# Designing a minibinder for an AIG2-like domain

The target is a gamma-glutamylcyclotransferase AIG2-like domain-containing protein from Chloroflexota.

Target sequence: MRRRRAPREWVQHPIFVYGTLRPGQPNYGPFIGYYTVAILPALISGMTLYSLGAYPVMVESKGDSQVRGEVIILHPAAYYRVRLRLDQLEGCAPGEETGLYRRVKRQVKLINSSSEALVWCYLGNPEALAKYPHTPIPEGDWGVYLQEREISAKHD

Starting binder: FAEYFLIVLKLGRPAARKAVRLMLELAKEMKKDAGPLAPKYQELIEIYEEILRLSGNPKISDAEIAKEVKRLFKEYEKDPENVEVLYDLFYP

Backbone model:
Amino acid sequence: MRRRRAPREWVQHPIFVYGTLRPGQPNYGPFIGYYTVAILPALISGMTLYSLGAYPVMVESKGDSQVRGEVIILHPAAYYRVRLRLDQLEGCAPGEETGLYRRVKRQVKLINSSSEALVWCYLGNPEALAKYPHTPIPEGDWGVYLQEREISAKHD
Amino acid sequence: FAEYFLIVLKLGRPAARKAVRLMLELAKEMKKDAGPLAPKYQELIEIYEEILRLSGNPKISDAEIAKEVKRLFKEYEKDPENVEVLYDLFYP
Repeated sequence: MRRRRAPREWVQHPIFVYGTLRPGQPNYGPFIGYYTVAILPALISGMTLYSLGAYPVMVESKGDSQVRGEVIILHPAAYYRVRLRLDQLEGCAPGEETGLYRRVKRQVKLINSSSEALVWCYLGNPEALAKYPHTPIPEGDWGVYLQEREISAKHD
Repeated sequence: FAEYFLIVLKLGRPAARKAVRLMLELAKEMKKDAGPLAPKYQELIEIYEEILRLSGNPKISDAEIAKEVKRLFKEYEKDPENVEVLYDLFYP
């Protein structure tokens, strides 16, 4: 039996999710939910959020804009399997890059404490985003954006 | 190996303790079929139990817990077989 090698990076940084992977969103359960140790509300600064209709893309910006999400702390024994599946979902797997997202390390600020965390997140490539119709989300919160659209539809 | 716990401890003691409880239960399960490695799993079980004892005491600071966790894993990792036990536990 071939012995498994340690991943090149030993550090199991938590994962920051801001879109369809957020708790209560369609991809949370299938990809993350069984393996969650903790969910910590957080903000990432220097980012602008856009809607592509069914899902959002966060891109780096020079302003002070923030994007709301959650830091997901994963079961340590499932961490690398989950991260691989997330990389595949987001088109970031080695040799399989689709160009819309890249996985990067960034600092986020926890909402319910003064702590900051270094996390992995899936950041949009601006040149790839330009290929799709997209709408700014000025609030920086995918959940609020969806809720407001639902409320507006109900009042029509 | 210790770095996962240290990262989570900075984010909150309850989450860190939950992660350790999960790894403790996994280590107990893997010990059942470990054969000659069962004593190595038992050592690791005792490490996780000590971490829970320390982190369950509110008079012990997070800094003191982090220092002791680093020491426990550094000592455990001196034996290459223990490193392989950790690999199997973290990357099953």

Every structure and outcome here is a computer prediction, and none comes from an experiment.

## Around the target's Pro76

Q: The first round swaps the binder's Tyr4 to Leu and Phe90 to Ala. Both old rings touch the target's Pro76, while Tyr4 also meets Gln12 and hydrogen-bonds to the Leu74 backbone. What follows?

A: The variant ranks far worse than the parent, the best design so far, and has no reliable placement. Losing two rings and a hydrogen bond probably strips this patch, though either swap could be responsible.

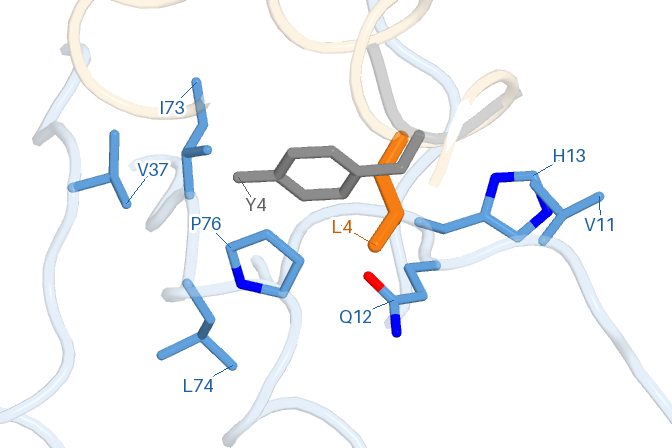
Tyr4 to Leu, overlaid on the parent's pose near target Gln12, Leu74 and Pro76, with the old side chain gray, the new orange and the target blue. The close-ups each come from a single predicted structure, whose polar contacts are dashed; some don't hold up in repeat predictions, and the text doesn't count them.

Q: Met23, in the binder's second helix, rests against target Pro76 and Ala77. How does Met23 to Phe fare?

A: The predicted effect is strongly negative, with no trustworthy complex. Both side chains are hydrophobic, so shape is the likely problem: a rigid ring may not fit where methionine can bend.

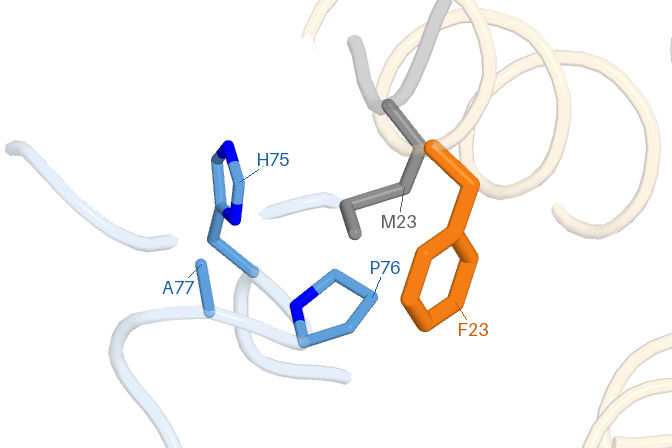
Met23 to Phe near target His75, Pro76 and Ala77.

Q: What about Lys18 to Asn with Phe90 to Met? The binder's lysine lies against target Val37 and hydrogen-bonds to its backbone, and the phenylalanine touches Pro76.

A: This ranks worse. Asn18 keeps the hydrogen bond but loses the packing, while Met90 still reaches Pro76. New contacts, from binder Tyr4 to target Ile73 and binder Tyr87 to target Arg5, do not compensate. Lysine's long carbon chain or the flat ring may be missed.

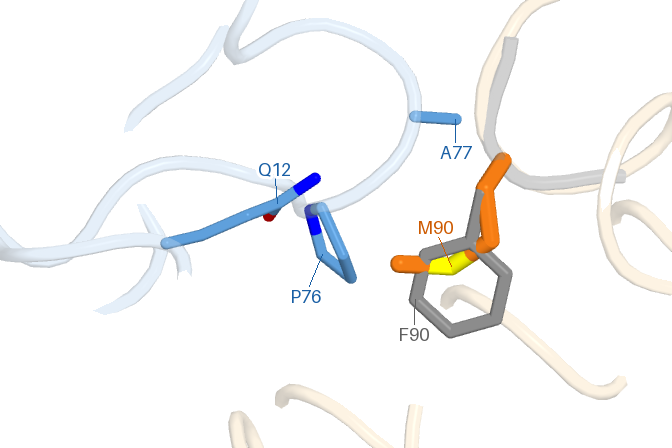
Phe90 to Met near target Gln12, Pro76 and Ala77.

## The binder's C-terminal end

Q: Glu84, in the binder's fifth helix, makes no lasting contact with the target. What does Glu84 to Ile do?

A: The ranking is essentially unchanged, and the parent stays. Isoleucine finds no steady partner either, so its hydrophobic surface presumably has nothing to cover.

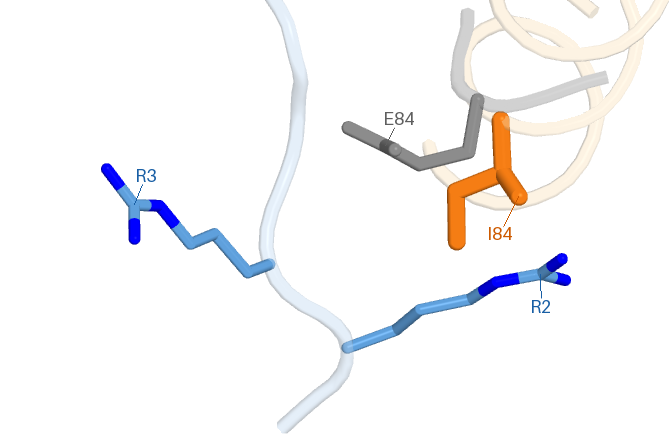
Glu84 to Ile with target Arg2 and Arg3.

Q: The binder's Leu89 grazes target Ala77, and its terminal Pro92 sits against the same residue. What comes of Leu89 to Val with Pro92 to Ala?

A: The design ranks far worse, and its position becomes uncertain. Valine suits helices less well than leucine, and alanine lacks proline's rigid ring, so either might loosen this end.

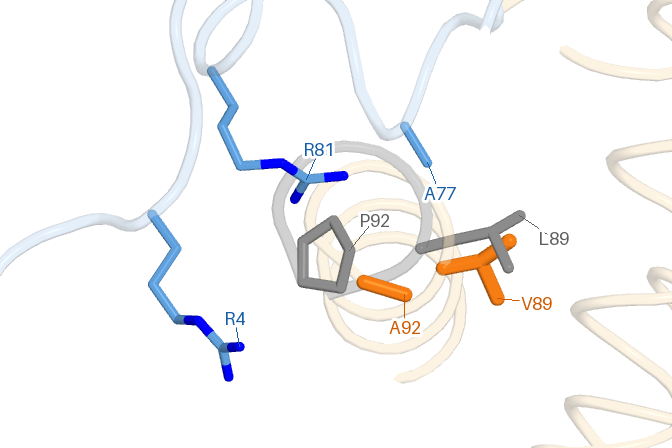
Pro92 to Ala and Leu89 to Val with target Arg4, Ala77 and Arg81.

## The target's strands and Tyr80

Q: Leu11, in the binder's first helix, nestles among target Leu40, Ile73 and Ala117, while binder Met23 covers Pro76 and Ala77. Suppose a round makes both Leu11 to Lys and Met23 to Lys?

A: The predicted effect is heavily negative, and no dependable pose emerges. Both charges would face nonpolar surfaces, where shedding water is costly. That is a plausible cause, although the shares cannot be separated.

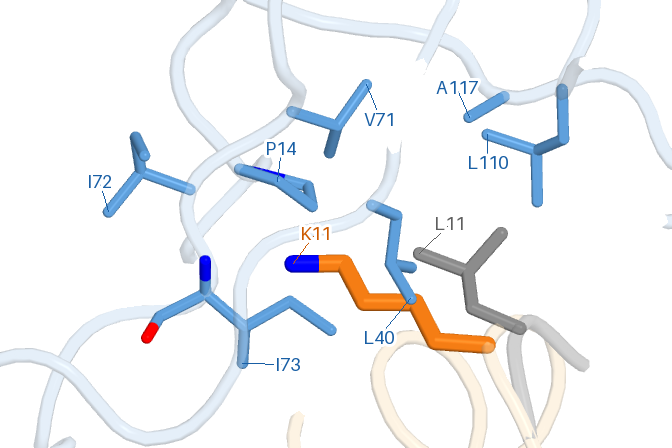
Leu11 to Lys, overlaid on the parent's pose near target Leu40, Ile73 and Ala117.

Q: Next come Glu64 to Lys and Tyr91 to Phe. The glutamate, in the binder's fourth helix, has no steady target contact, and the tyrosine leans on target Tyr80. Which way does the ranking move?

A: The variant ranks better and becomes the parent. Phe91 keeps the Tyr80 contact, suggesting that the hydroxyl is dispensable, while Lys64 stays off the interface. Neither swap can be credited alone.

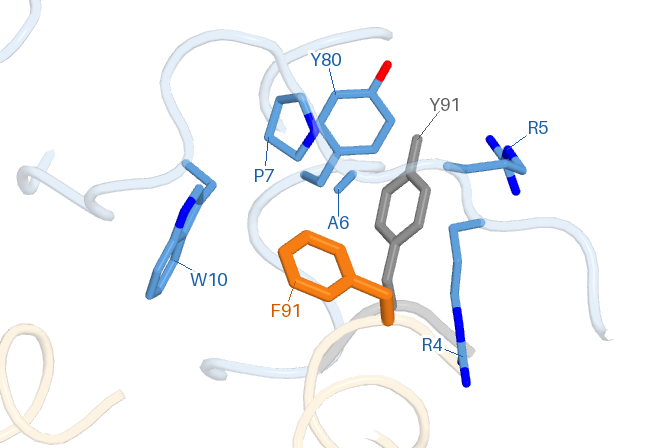
Tyr91 to Phe near target Pro7, Trp10 and Tyr80.

Q: Neither the binder's loop residue Lys59 nor its fifth-helix Glu81 steadily touches the target. What happens with Lys59 to Ser and Glu81 to Lys?

A: The predicted effect is positive, and both are carried forward. Neither new residue engages the target, so the contacts offer no explanation.

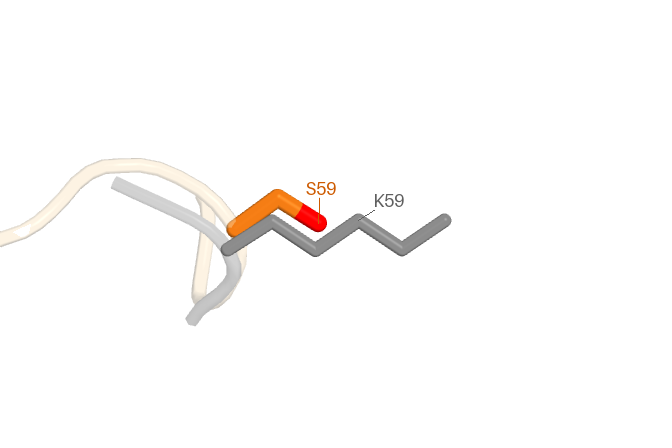
Lys59 to Ser, with no target residue close enough to draw.

## The target's Trp10, His75 and Leu40

Q: Binder Glu3 touches target Trp10, and binder Leu22 lies on target His75. How does Glu3 to Ala with Leu22 to Pro turn out?

A: It ranks far worse, with no convincing docked arrangement. Proline cannot donate a backbone hydrogen bond and may distort the second helix, though shortening Glu3 could also contribute.

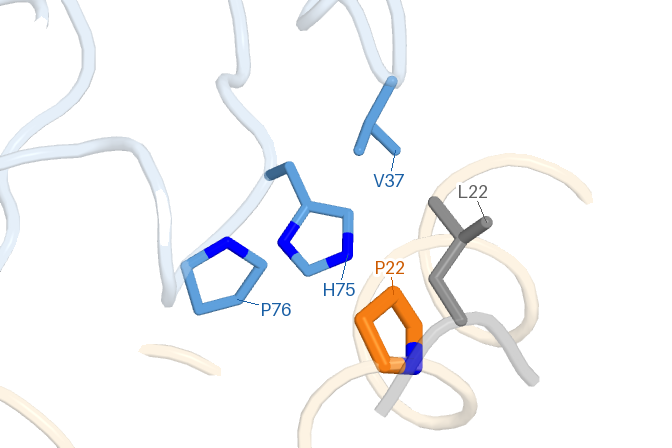
Leu22 to Pro near target Val37, His75 and Pro76.

Q: And Glu3 to Lys with Phe91 to Glu, where the old binder residues touch target Trp10 and Tyr80 respectively?

A: A strongly negative effect is predicted. Lys3 meets target Val11 instead, and Glu91 leaves Tyr80 for Trp10. A carboxylate is probably a poor substitute for ring-to-ring packing, but the charge reversal at position 3 may matter too.

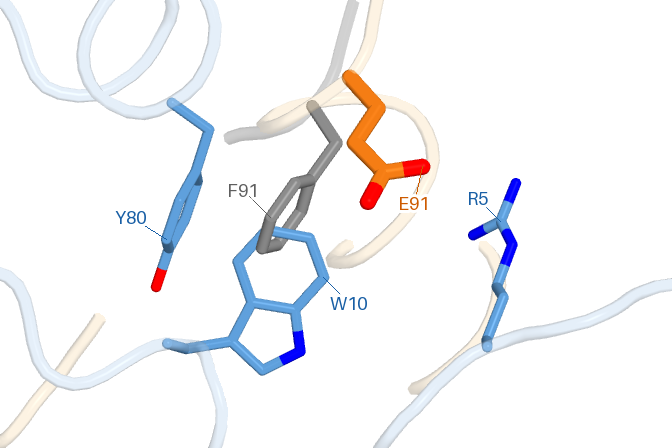
Phe91 to Glu with target Arg5, Trp10 and Tyr80.

Q: Gly12, in the loop after the binder's first helix, has no side chain and no steady target contact. What does Gly12 to Tyr bring?

A: This ranks better and is kept. The new ring settles on target Leu40, probably extending the hydrophobic contact beside binder Leu11. Elsewhere, binder Ala19 gains target Pro76 and Met23 gains Ala77, while binder Tyr4 loses its Leu74 hydrogen bond, Leu11 loses Ile73 and Phe90 loses Gln12. That hydrogen bond therefore looks optional.

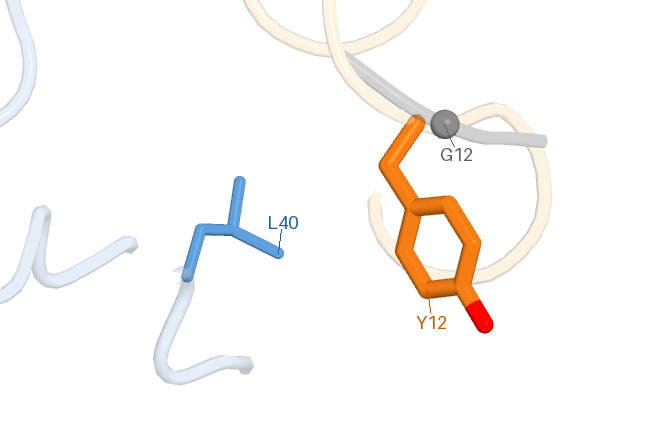
Gly12 to Tyr beside target Leu40.

## The target's N-terminal segment and central face

Q: Phe1 begins the binder and Asp88 sits in its fifth helix, neither in lasting contact with the target. What is the effect of Phe1 to Gly with Asp88 to Asn?

A: It is predicted to be positive, making this the parent. Gly1 forms a backbone-to-backbone hydrogen bond with target Pro7, while Asn88 has no steady partner. Binder Glu77 and Val83 also reach Pro7, and binder Leu86 reaches Trp10. Removing the ring may let this target segment approach, although the swaps are not tested apart.

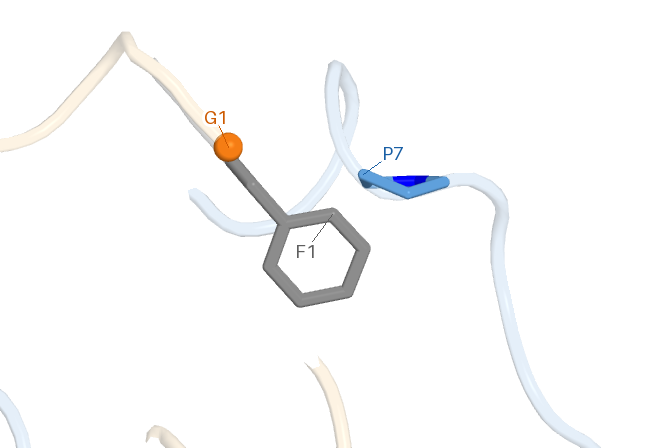
Phe1 to Gly beside target Pro7.

Q: In this parent, binder Lys18 rests on target Val37, and binder Phe90 touches Trp10, Gln12 and Pro76. Where do Lys18 to Met and Phe90 to Tyr lead?

A: The pair ranks worse. Met18 keeps Val37, but Tyr90 retains only Trp10 and Gln12, and binder Gly1 loses its hydrogen bond. The added hydroxyl may nudge the ring off Pro76, or lysine's charge may be missed.

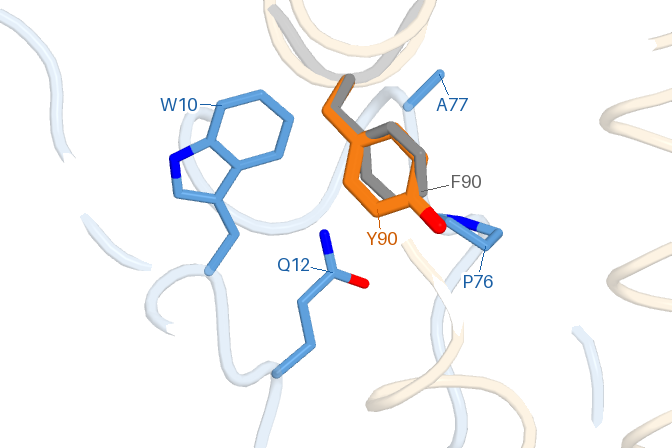
Phe90 to Tyr near target Trp10, Gln12 and Pro76.

Q: Binder Leu11 now sits among target Leu40, Leu110 and Ala117. What about Leu11 to Ala?

A: On its own, this swap ranks far worse. Alanine only brushes target Leu40, Leu110, Ser113 and Ser115, and the binder's Gly1 hydrogen bond disappears. With the earlier lysine variant, this suggests that the site needs both bulk and nonpolar character.

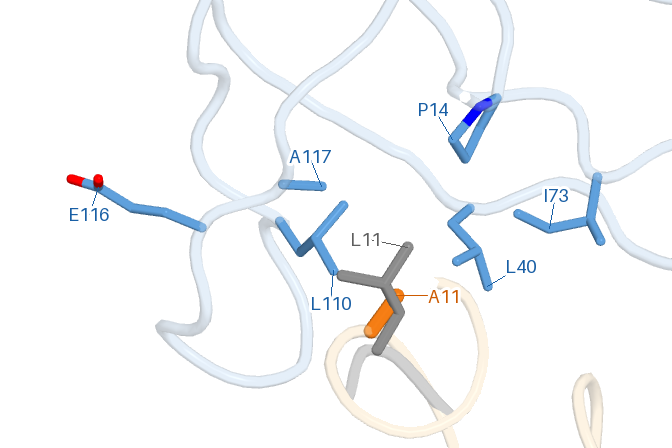
Leu11 to Ala near target Leu40, Leu110 and Ala117.

Q: Leu26, in the binder's second helix, skims target Ala77, while binder Phe91 contacts Trp10 and Tyr80. How do Leu26 to Ile and Phe91 to Leu compare with the parent?

A: The predicted effect is sharply negative. Ile26 lightly touches target His75 and Ala77, and Leu91 leaves both aromatic partners, merely grazing Glu9. Binder Tyr87 gains target Pro7, but Gly1, Glu77 and Val83 all lose it. As with glutamate at position 91, the missing ring is a likely cause, though again a second swap comes along.

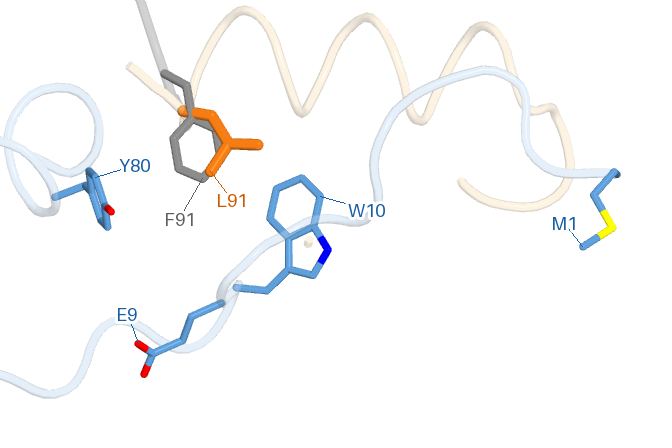
Phe91 to Leu with target Glu9, Trp10 and Tyr80.

## The whole interface

The best design comes from round twelve. It ranks far better than the start and has a confidently predicted interface. It carries Phe1 to Gly, Gly12 to Tyr, Lys59 to Ser, Glu64 to Lys, Glu81 to Lys, Asp88 to Asn and Tyr91 to Phe.

Final binder: GAEYFLIVLKLYRPAARKAVRLMLELAKEMKKDAGPLAPKYQELIEIYEEILRLSGNPSISDAKIAKEVKRLFKEYEKDPKNVEVLYNLFFP

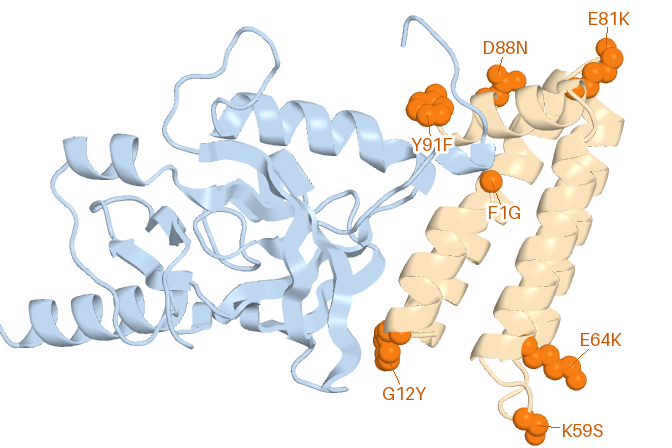
The final complex, with the target pale blue, the binder pale orange and side chains that differ from the start as orange spheres.

The predictions favor well-fitted hydrophobic side chains on the target's strands: leucine at binder position 11 against Leu40, Leu110 and Ala117, and tyrosine at 12 over Leu40. Around target Pro76 they favor flexible methionine at 23 and, less certainly, keeping binder Tyr4 and Phe90.

Paired swaps also point to an aromatic ring at binder position 91 for target Trp10 and Tyr80, and a small first residue beside target Pro7. They support keeping binder Lys18 on Val37, Leu22 on His75 and Pro92 on Ala77.

The clearest things to avoid are shrinking binder Leu11 and replacing Met23 with a rigid ring. Charges against nonpolar patches, proline within the second helix and losing the ring at 91 also accompany much worse predictions.